Q: What surface does this minibinder cover on its target, the T9SS type A sorting domain-containing protein from Ignavibacterium?

The target sequence is: YKLEQNYPNPFNPTTVISWQSPKGSHQTLKVYDILGNEVATLVDEYKESGRYKVEFDASKLASGVYIYRFSAGNYVDVKKMIVVK

The starting binder, 93 residues long, is: SEERRRLEAELERLREEVADIVLGKFQGRDDIRKAFQEEFAALASSMSGEEKRGMRRQYQREMAAGERRFEAAHGARLAELQARVAEVQAKLQ

Backbone model:
């Protein structure tokens, strides 16, 4: 498994989050604000092995720092991204 | 203007420090979660229902303690950084 840094970053208002999954599993990709509140769920489903991308639209979010967290089985990773408006 | 560029550079630095602190909070919580999941998986087949409930209660206490340690170590600095971010943003309109 590998969670990649979003591109573009910083971004306005859209970015792409990419990851690689070496085997099928139930996968989650969630976005949080700096207070730890979940502000979006981008993925929450079973996915086969493969390389994936999802577009994230932050048009309704304030400028600032956000965290995206990927989970698949025992694999967990987090990265930071910055919305600029 | 030179003042605007200075404020924008400061805002960038402030946001990076906030991002690093908050990222560390999430990583610390995940470390505690992984440690619990590994221990629970190793012992679950040999535990009673009551023992499992006890281990989960201990996990919740460890998570709460981790949050308290984070607040004690970073809470004042994070609040200061966020206040300065708001101040700089207000100056930039």
């Amino acid at each position: 498994y590998k969670l990649e840094q979003n591109y573009p970053n910083p971004f306005n208002p859209t970015t792409v989050i990419s990851w690689q999954s070496p085997k099928g599993s139930h996968q989650t990709l969630k976005v949080y604000d700096i207070l730890g509140n979940e502000v979006a769920t981008l993925v929450d489903e079973y996915k086969e092995s493969g390389r994936y991308k999802v577009e994230f639209d932050a048009s309704k979010l304030a400028s600032g720092v956000y965290i995206y967290r990927f989970s698949a089985g025992n694999y967990v990773d987090v990265k930071k991204m910055i919305v600029v408006k | 203007s030179e003042e605007r560029r200075r404020l924008e550079a400061e805002l960038e630095r402030l946001r990076e420090e906030v991002a690093d602190i908050v990222l560390g909070k999430f990583q610390g919580r995940d470390d505690i979660r992984k440690a619990f999941q590994e221990e629970f998986a190793a012992l679950a087949s040999s535990m009673s229902g009551e023992e499992k409930r006890g281990m989960r209660r201990q996990y919740q206490r460890e998570m709460a303690a981790g949050e308290r340690r984070f607040e004690a170590a970073h809470g004042a600095r994070l609040a200061e950084l966020q206040a300065r971010v708001a101040e700089v943003q207000a100056k930039l309109q």

A: It covers a largely hydrophobic face of strands and adjoining loops, mainly with its first helix. Target I34, V65, I67 and V78 lie there, flanked by positively charged R69 and K80. All structures and binding effects here come from prediction, not laboratory measurement.

Q: The first candidate is R15F, where the binder's arginine rests on target V65. What happens?

A: Predicted binding is far stronger, making this the running best. Phenylalanine contacts target G64, V65 and I82, and binder V18 gains V65. The ring probably suits this nonpolar patch better than a charged group.

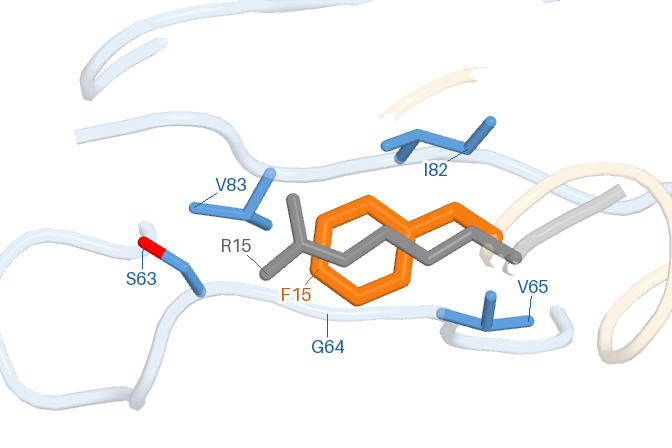
R15F is shown with the old side chain gray, the new one orange, and target S63, G64, V65, I82 and V83 blue. Here and below, any dashes link polar atoms that lie close in one sampled model; the discussion ignores those that don't recur across predictions.

Q: What about L23D with D30I? L23 contacts target I67, V78, K79 and K80; D30 touches target V76 and forms a salt bridge with R69.

A: The predicted effect is strongly negative, with no reliable placement of the binder. Burying a charge or losing the salt bridge could each be responsible.

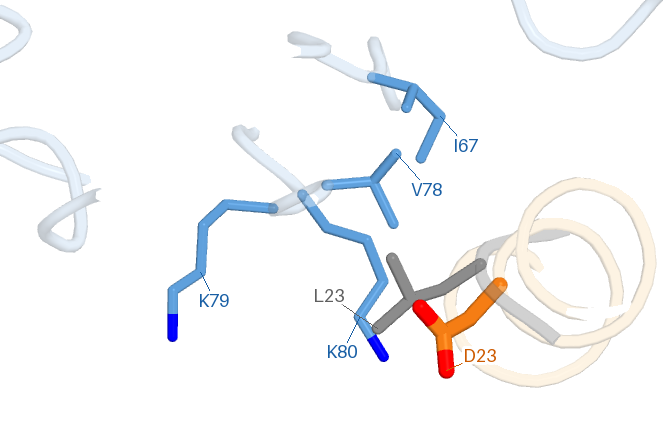
L23D appears beside target I67, V78, K79 and K80.

Q: And V18I, where valine lies against target V65?

A: Predicted binding is about the same, so valine stays. Isoleucine touches the same residue, apparently adding little.

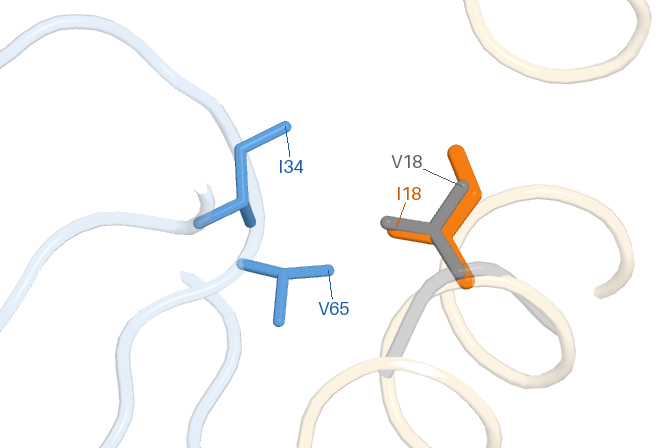
V18I appears with target I34 and V65.

Q: Suppose V18F replaces that valine, alongside E16M? E16 touches target I82 and pairs with K80's charge.

A: By the model, this candidate is far less likely to bind. No dependable arrangement emerges. The lost salt bridge or crowding by the ring might explain it.

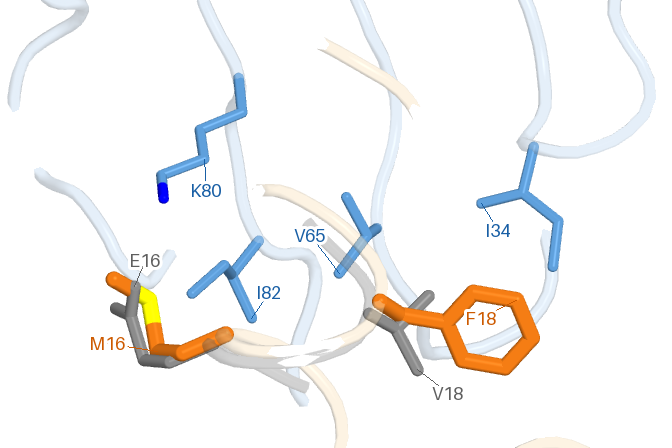
E16M and V18F are drawn with target I34, V65, K80 and I82.

Q: Binder A19 sits against target V65 and K80. How does A19Q fare?

A: It is expected to hurt greatly, and the binder's position becomes uncertain. Glutamine may need more room than the site offers.

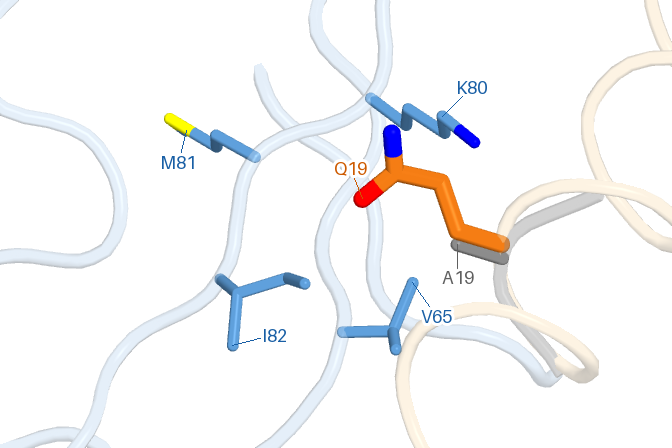
A19Q is overlaid on the earlier pose, near target V65, K80, M81 and I82.

Q: Binder R33 is near another positive charge, target R69. What does R33F do?

A: Predicted binding is weaker. Phenylalanine finds no consistent target contact, and the contacts do not explain why removing an apparent repulsion costs anything.

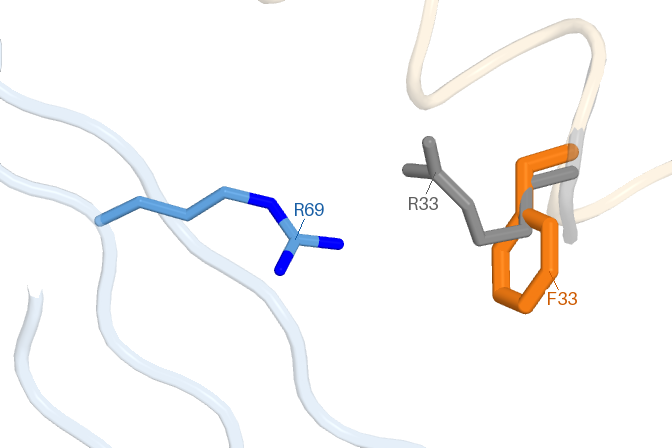
R33F is shown with target R69.

Q: How about V22I with L23Y? V22 meets target I34 and I67, while L23 spans target I67 and V78 through K80.

A: Together they have a large negative predicted effect, leaving no trustworthy pose. The added bulk may not fit, though neither replacement can be blamed alone.

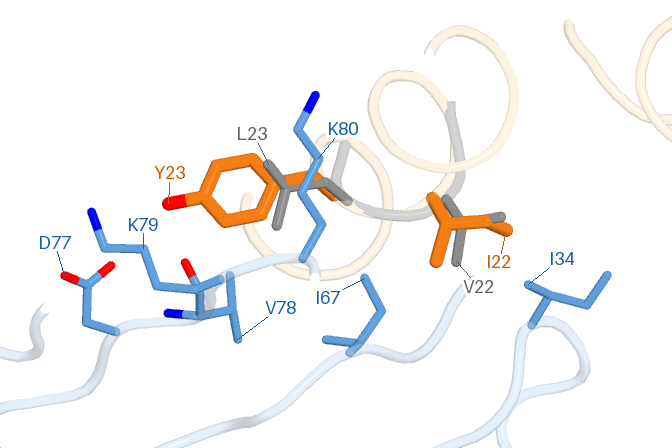
V22I and L23Y are overlaid on the earlier pose, near target I34, I67, V78 and K80.

Q: What if A19G replaces the alanine against target V65 and K80?

A: This is expected to help greatly and becomes the running best. Glycine only grazes those residues, but binder E16 gains a backbone hydrogen bond to target K80, and F15 reaches target S63. Removing the methyl group plausibly lets the helix settle closer.

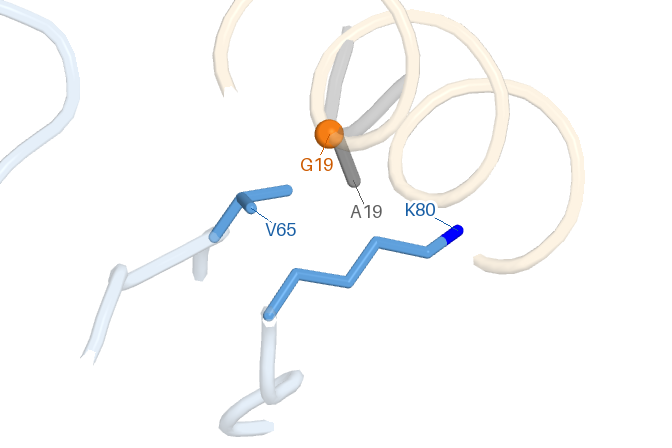
A19G appears with target V65 and K80.

Q: F15 now covers target S63, G64, V65 and I82. What comes of F15W?

A: There is little predicted change, so F15 remains. Tryptophan loses V65 but keeps the others, suggesting that either ring can serve.

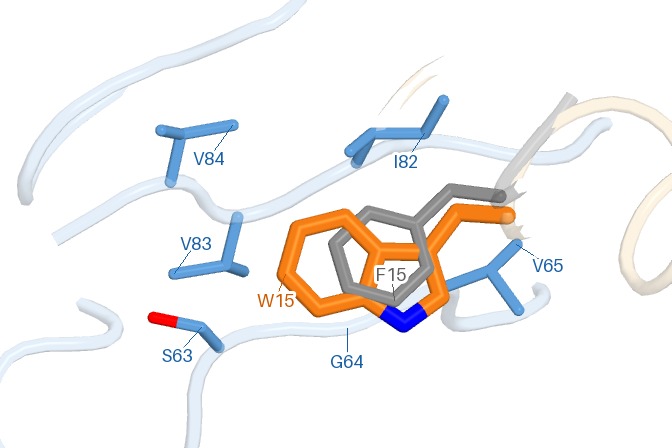
F15W is drawn with target S63 through V65 and I82 through V84.

Q: And Q27M, where glutamine leans on target V78?

A: The predicted effect is roughly neutral, and Q27 stays. Methionine only brushes V78, so its hydrophobicity probably goes unused.

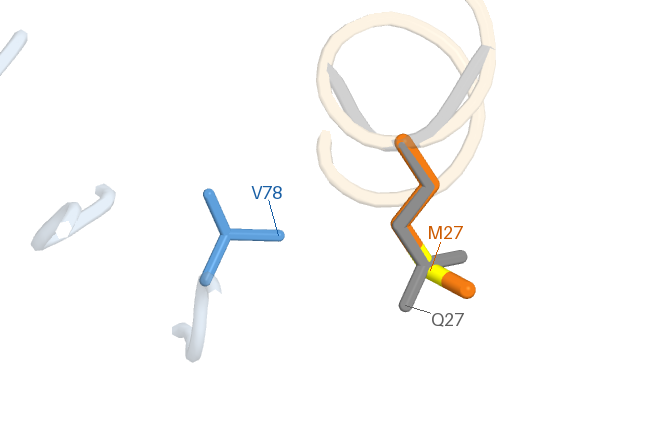
Q27M appears beside target V78.

Q: What does F15N do to the ring's site on target S63, G64, V65 and I82?

A: It makes the candidate less likely to bind, by the model. Asparagine keeps only V65 and I82, and binder E16 loses I82. A small polar group seems to cover this patch less well.

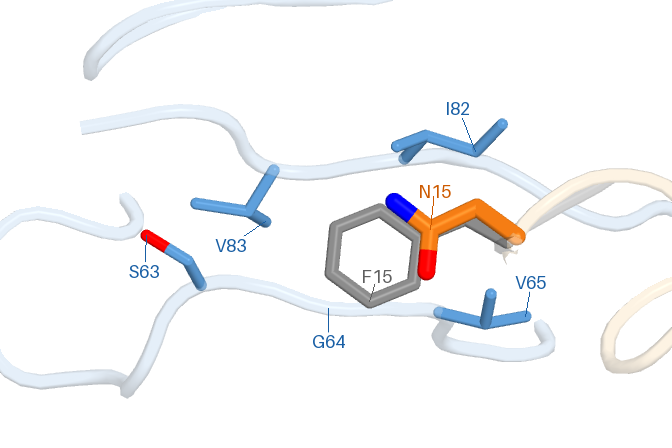
F15N is shown with target S63, G64, V65, I82 and V83.

Q: In the running best, V18 touches target I34. How does V18I fare here?

A: Predicted binding is essentially unchanged, so it is not kept. Isoleucine adds target V65 while retaining I34, but an extra contact need not bring a gain.

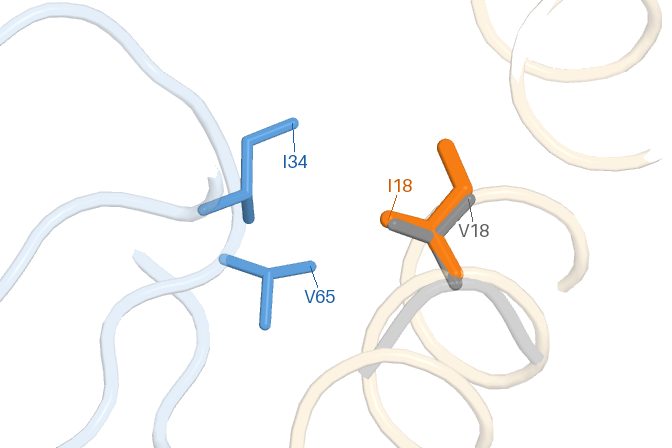
V18I is drawn beside target I34 and V65.

Q: What about G19L with Q82S? G19 skims target V65 and K80, while Q82, on the binder's second helix, lightly touches target I34.

A: Predicted binding is far weaker. The binder sits differently, with L19 on target I67 and V78, and S82 grazing target I34 and L35. Leucine's bulk probably forces the shift, although Q82S may contribute.

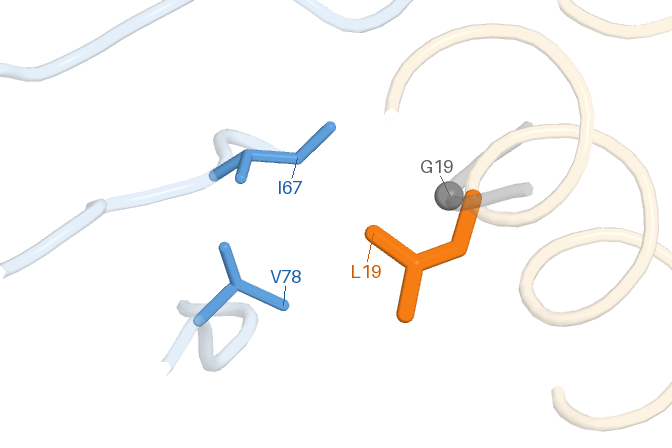
G19L appears with target I67 and V78, the old binder overlaid on the new pose.

Q: And G19A at that same glycine, with E39R, where glutamate has no consistent target contact?

A: The pair is expected to hurt greatly. Alanine presses on target V65 and K80, and binder L23 gains K80, but E16 loses its backbone hydrogen bond and V18 loses target I34. Binder R39 makes no steady contact. The earlier alanine and glycine comparison points to G19A as the likely cause.

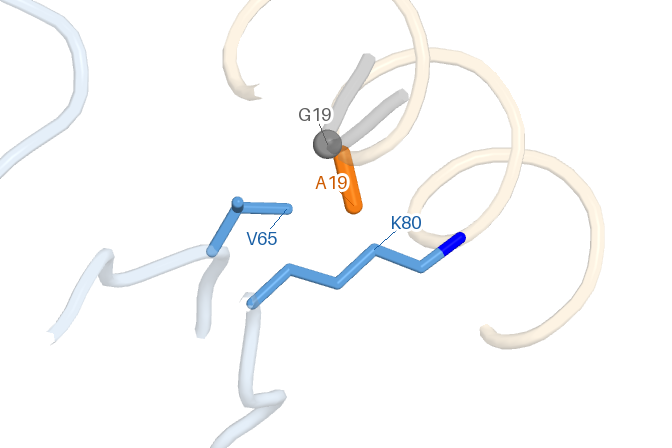
G19A is shown beside target V65 and K80.

Q: How do F15Q and R33Q do together? F15 covers target S63, G64, V65 and I82, and R33 is near target R69.

A: Their predicted effect is negative. Q15 keeps only V65 and I82, binder E16 loses I82, and Q33 scarcely reaches R69. The pattern resembles F15N, but either replacement could matter.

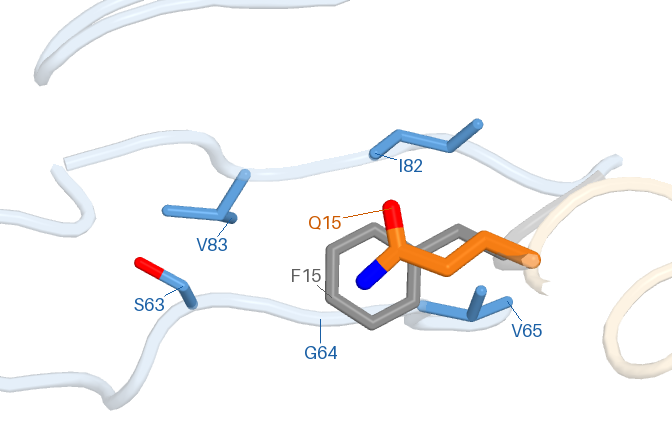
F15Q appears with target S63, G64, V65, I82 and V83.

Q: What happens with E12L plus V18I, where E12 rests on target P10 and V18 on target I34?

A: Predicted binding is stronger, and both enter the running best. Each keeps its partner. Since V18I alone changes little, E12L probably supplies the gain, perhaps because leucine suits proline's nonpolar ring better than glutamate does.

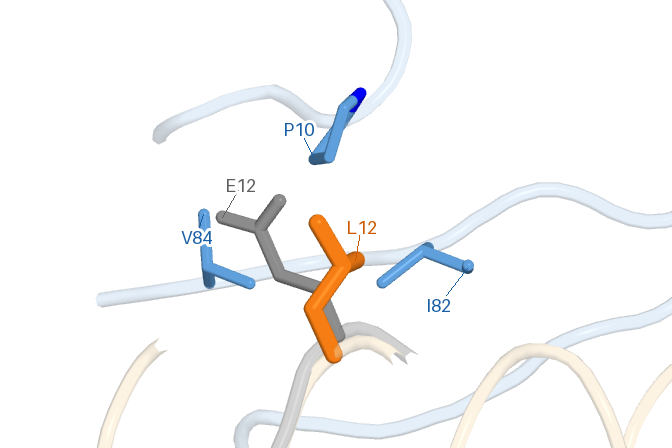
E12L is drawn with target P10, I82 and V84.

Q: Which candidate ranks highest overall?

A: The one carrying E12L, R15F, V18I and A19G, with a confidently modelled interface and far stronger predicted binding than the start.

Its sequence is: SEERRRLEAELLRLFEEIGDIVLGKFQGRDDIRKAFQEEFAALASSMSGEEKRGMRRQYQREMAAGERRFEAAHGARLAELQARVAEVQAKLQ

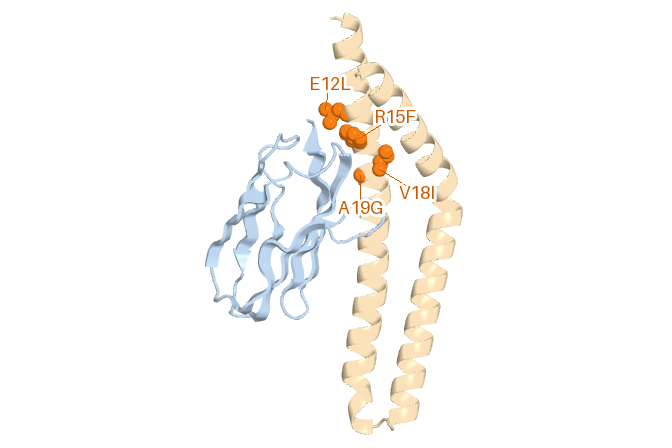
The whole final complex shows the target pale blue, the binder pale orange, and side chains differing from the start as orange spheres.

Q: What does this target want from a binder?

A: The predictions favor a closely seated helix with a hydrophobic face. That means an aromatic ring at binder position 15 over target G64 and I82, glycine at 19 opposite target V65 and K80, and probably leucine at 12 against target P10. Valine or isoleucine serves at 18, and glutamine or methionine at 27.

The favored binder also keeps V22, L23 and F26 around target I67, with acidic E16 and D20 facing target K80 and D30 facing target R69, though no candidate isolates their contributions. The predictions argue against anything larger than glycine at 19, polar replacements for the ring at 15, and phenylalanine at 33. Paired replacements suggest, less firmly, avoiding charge or extra bulk at 23, a ring at 18, and the loss of salt bridges.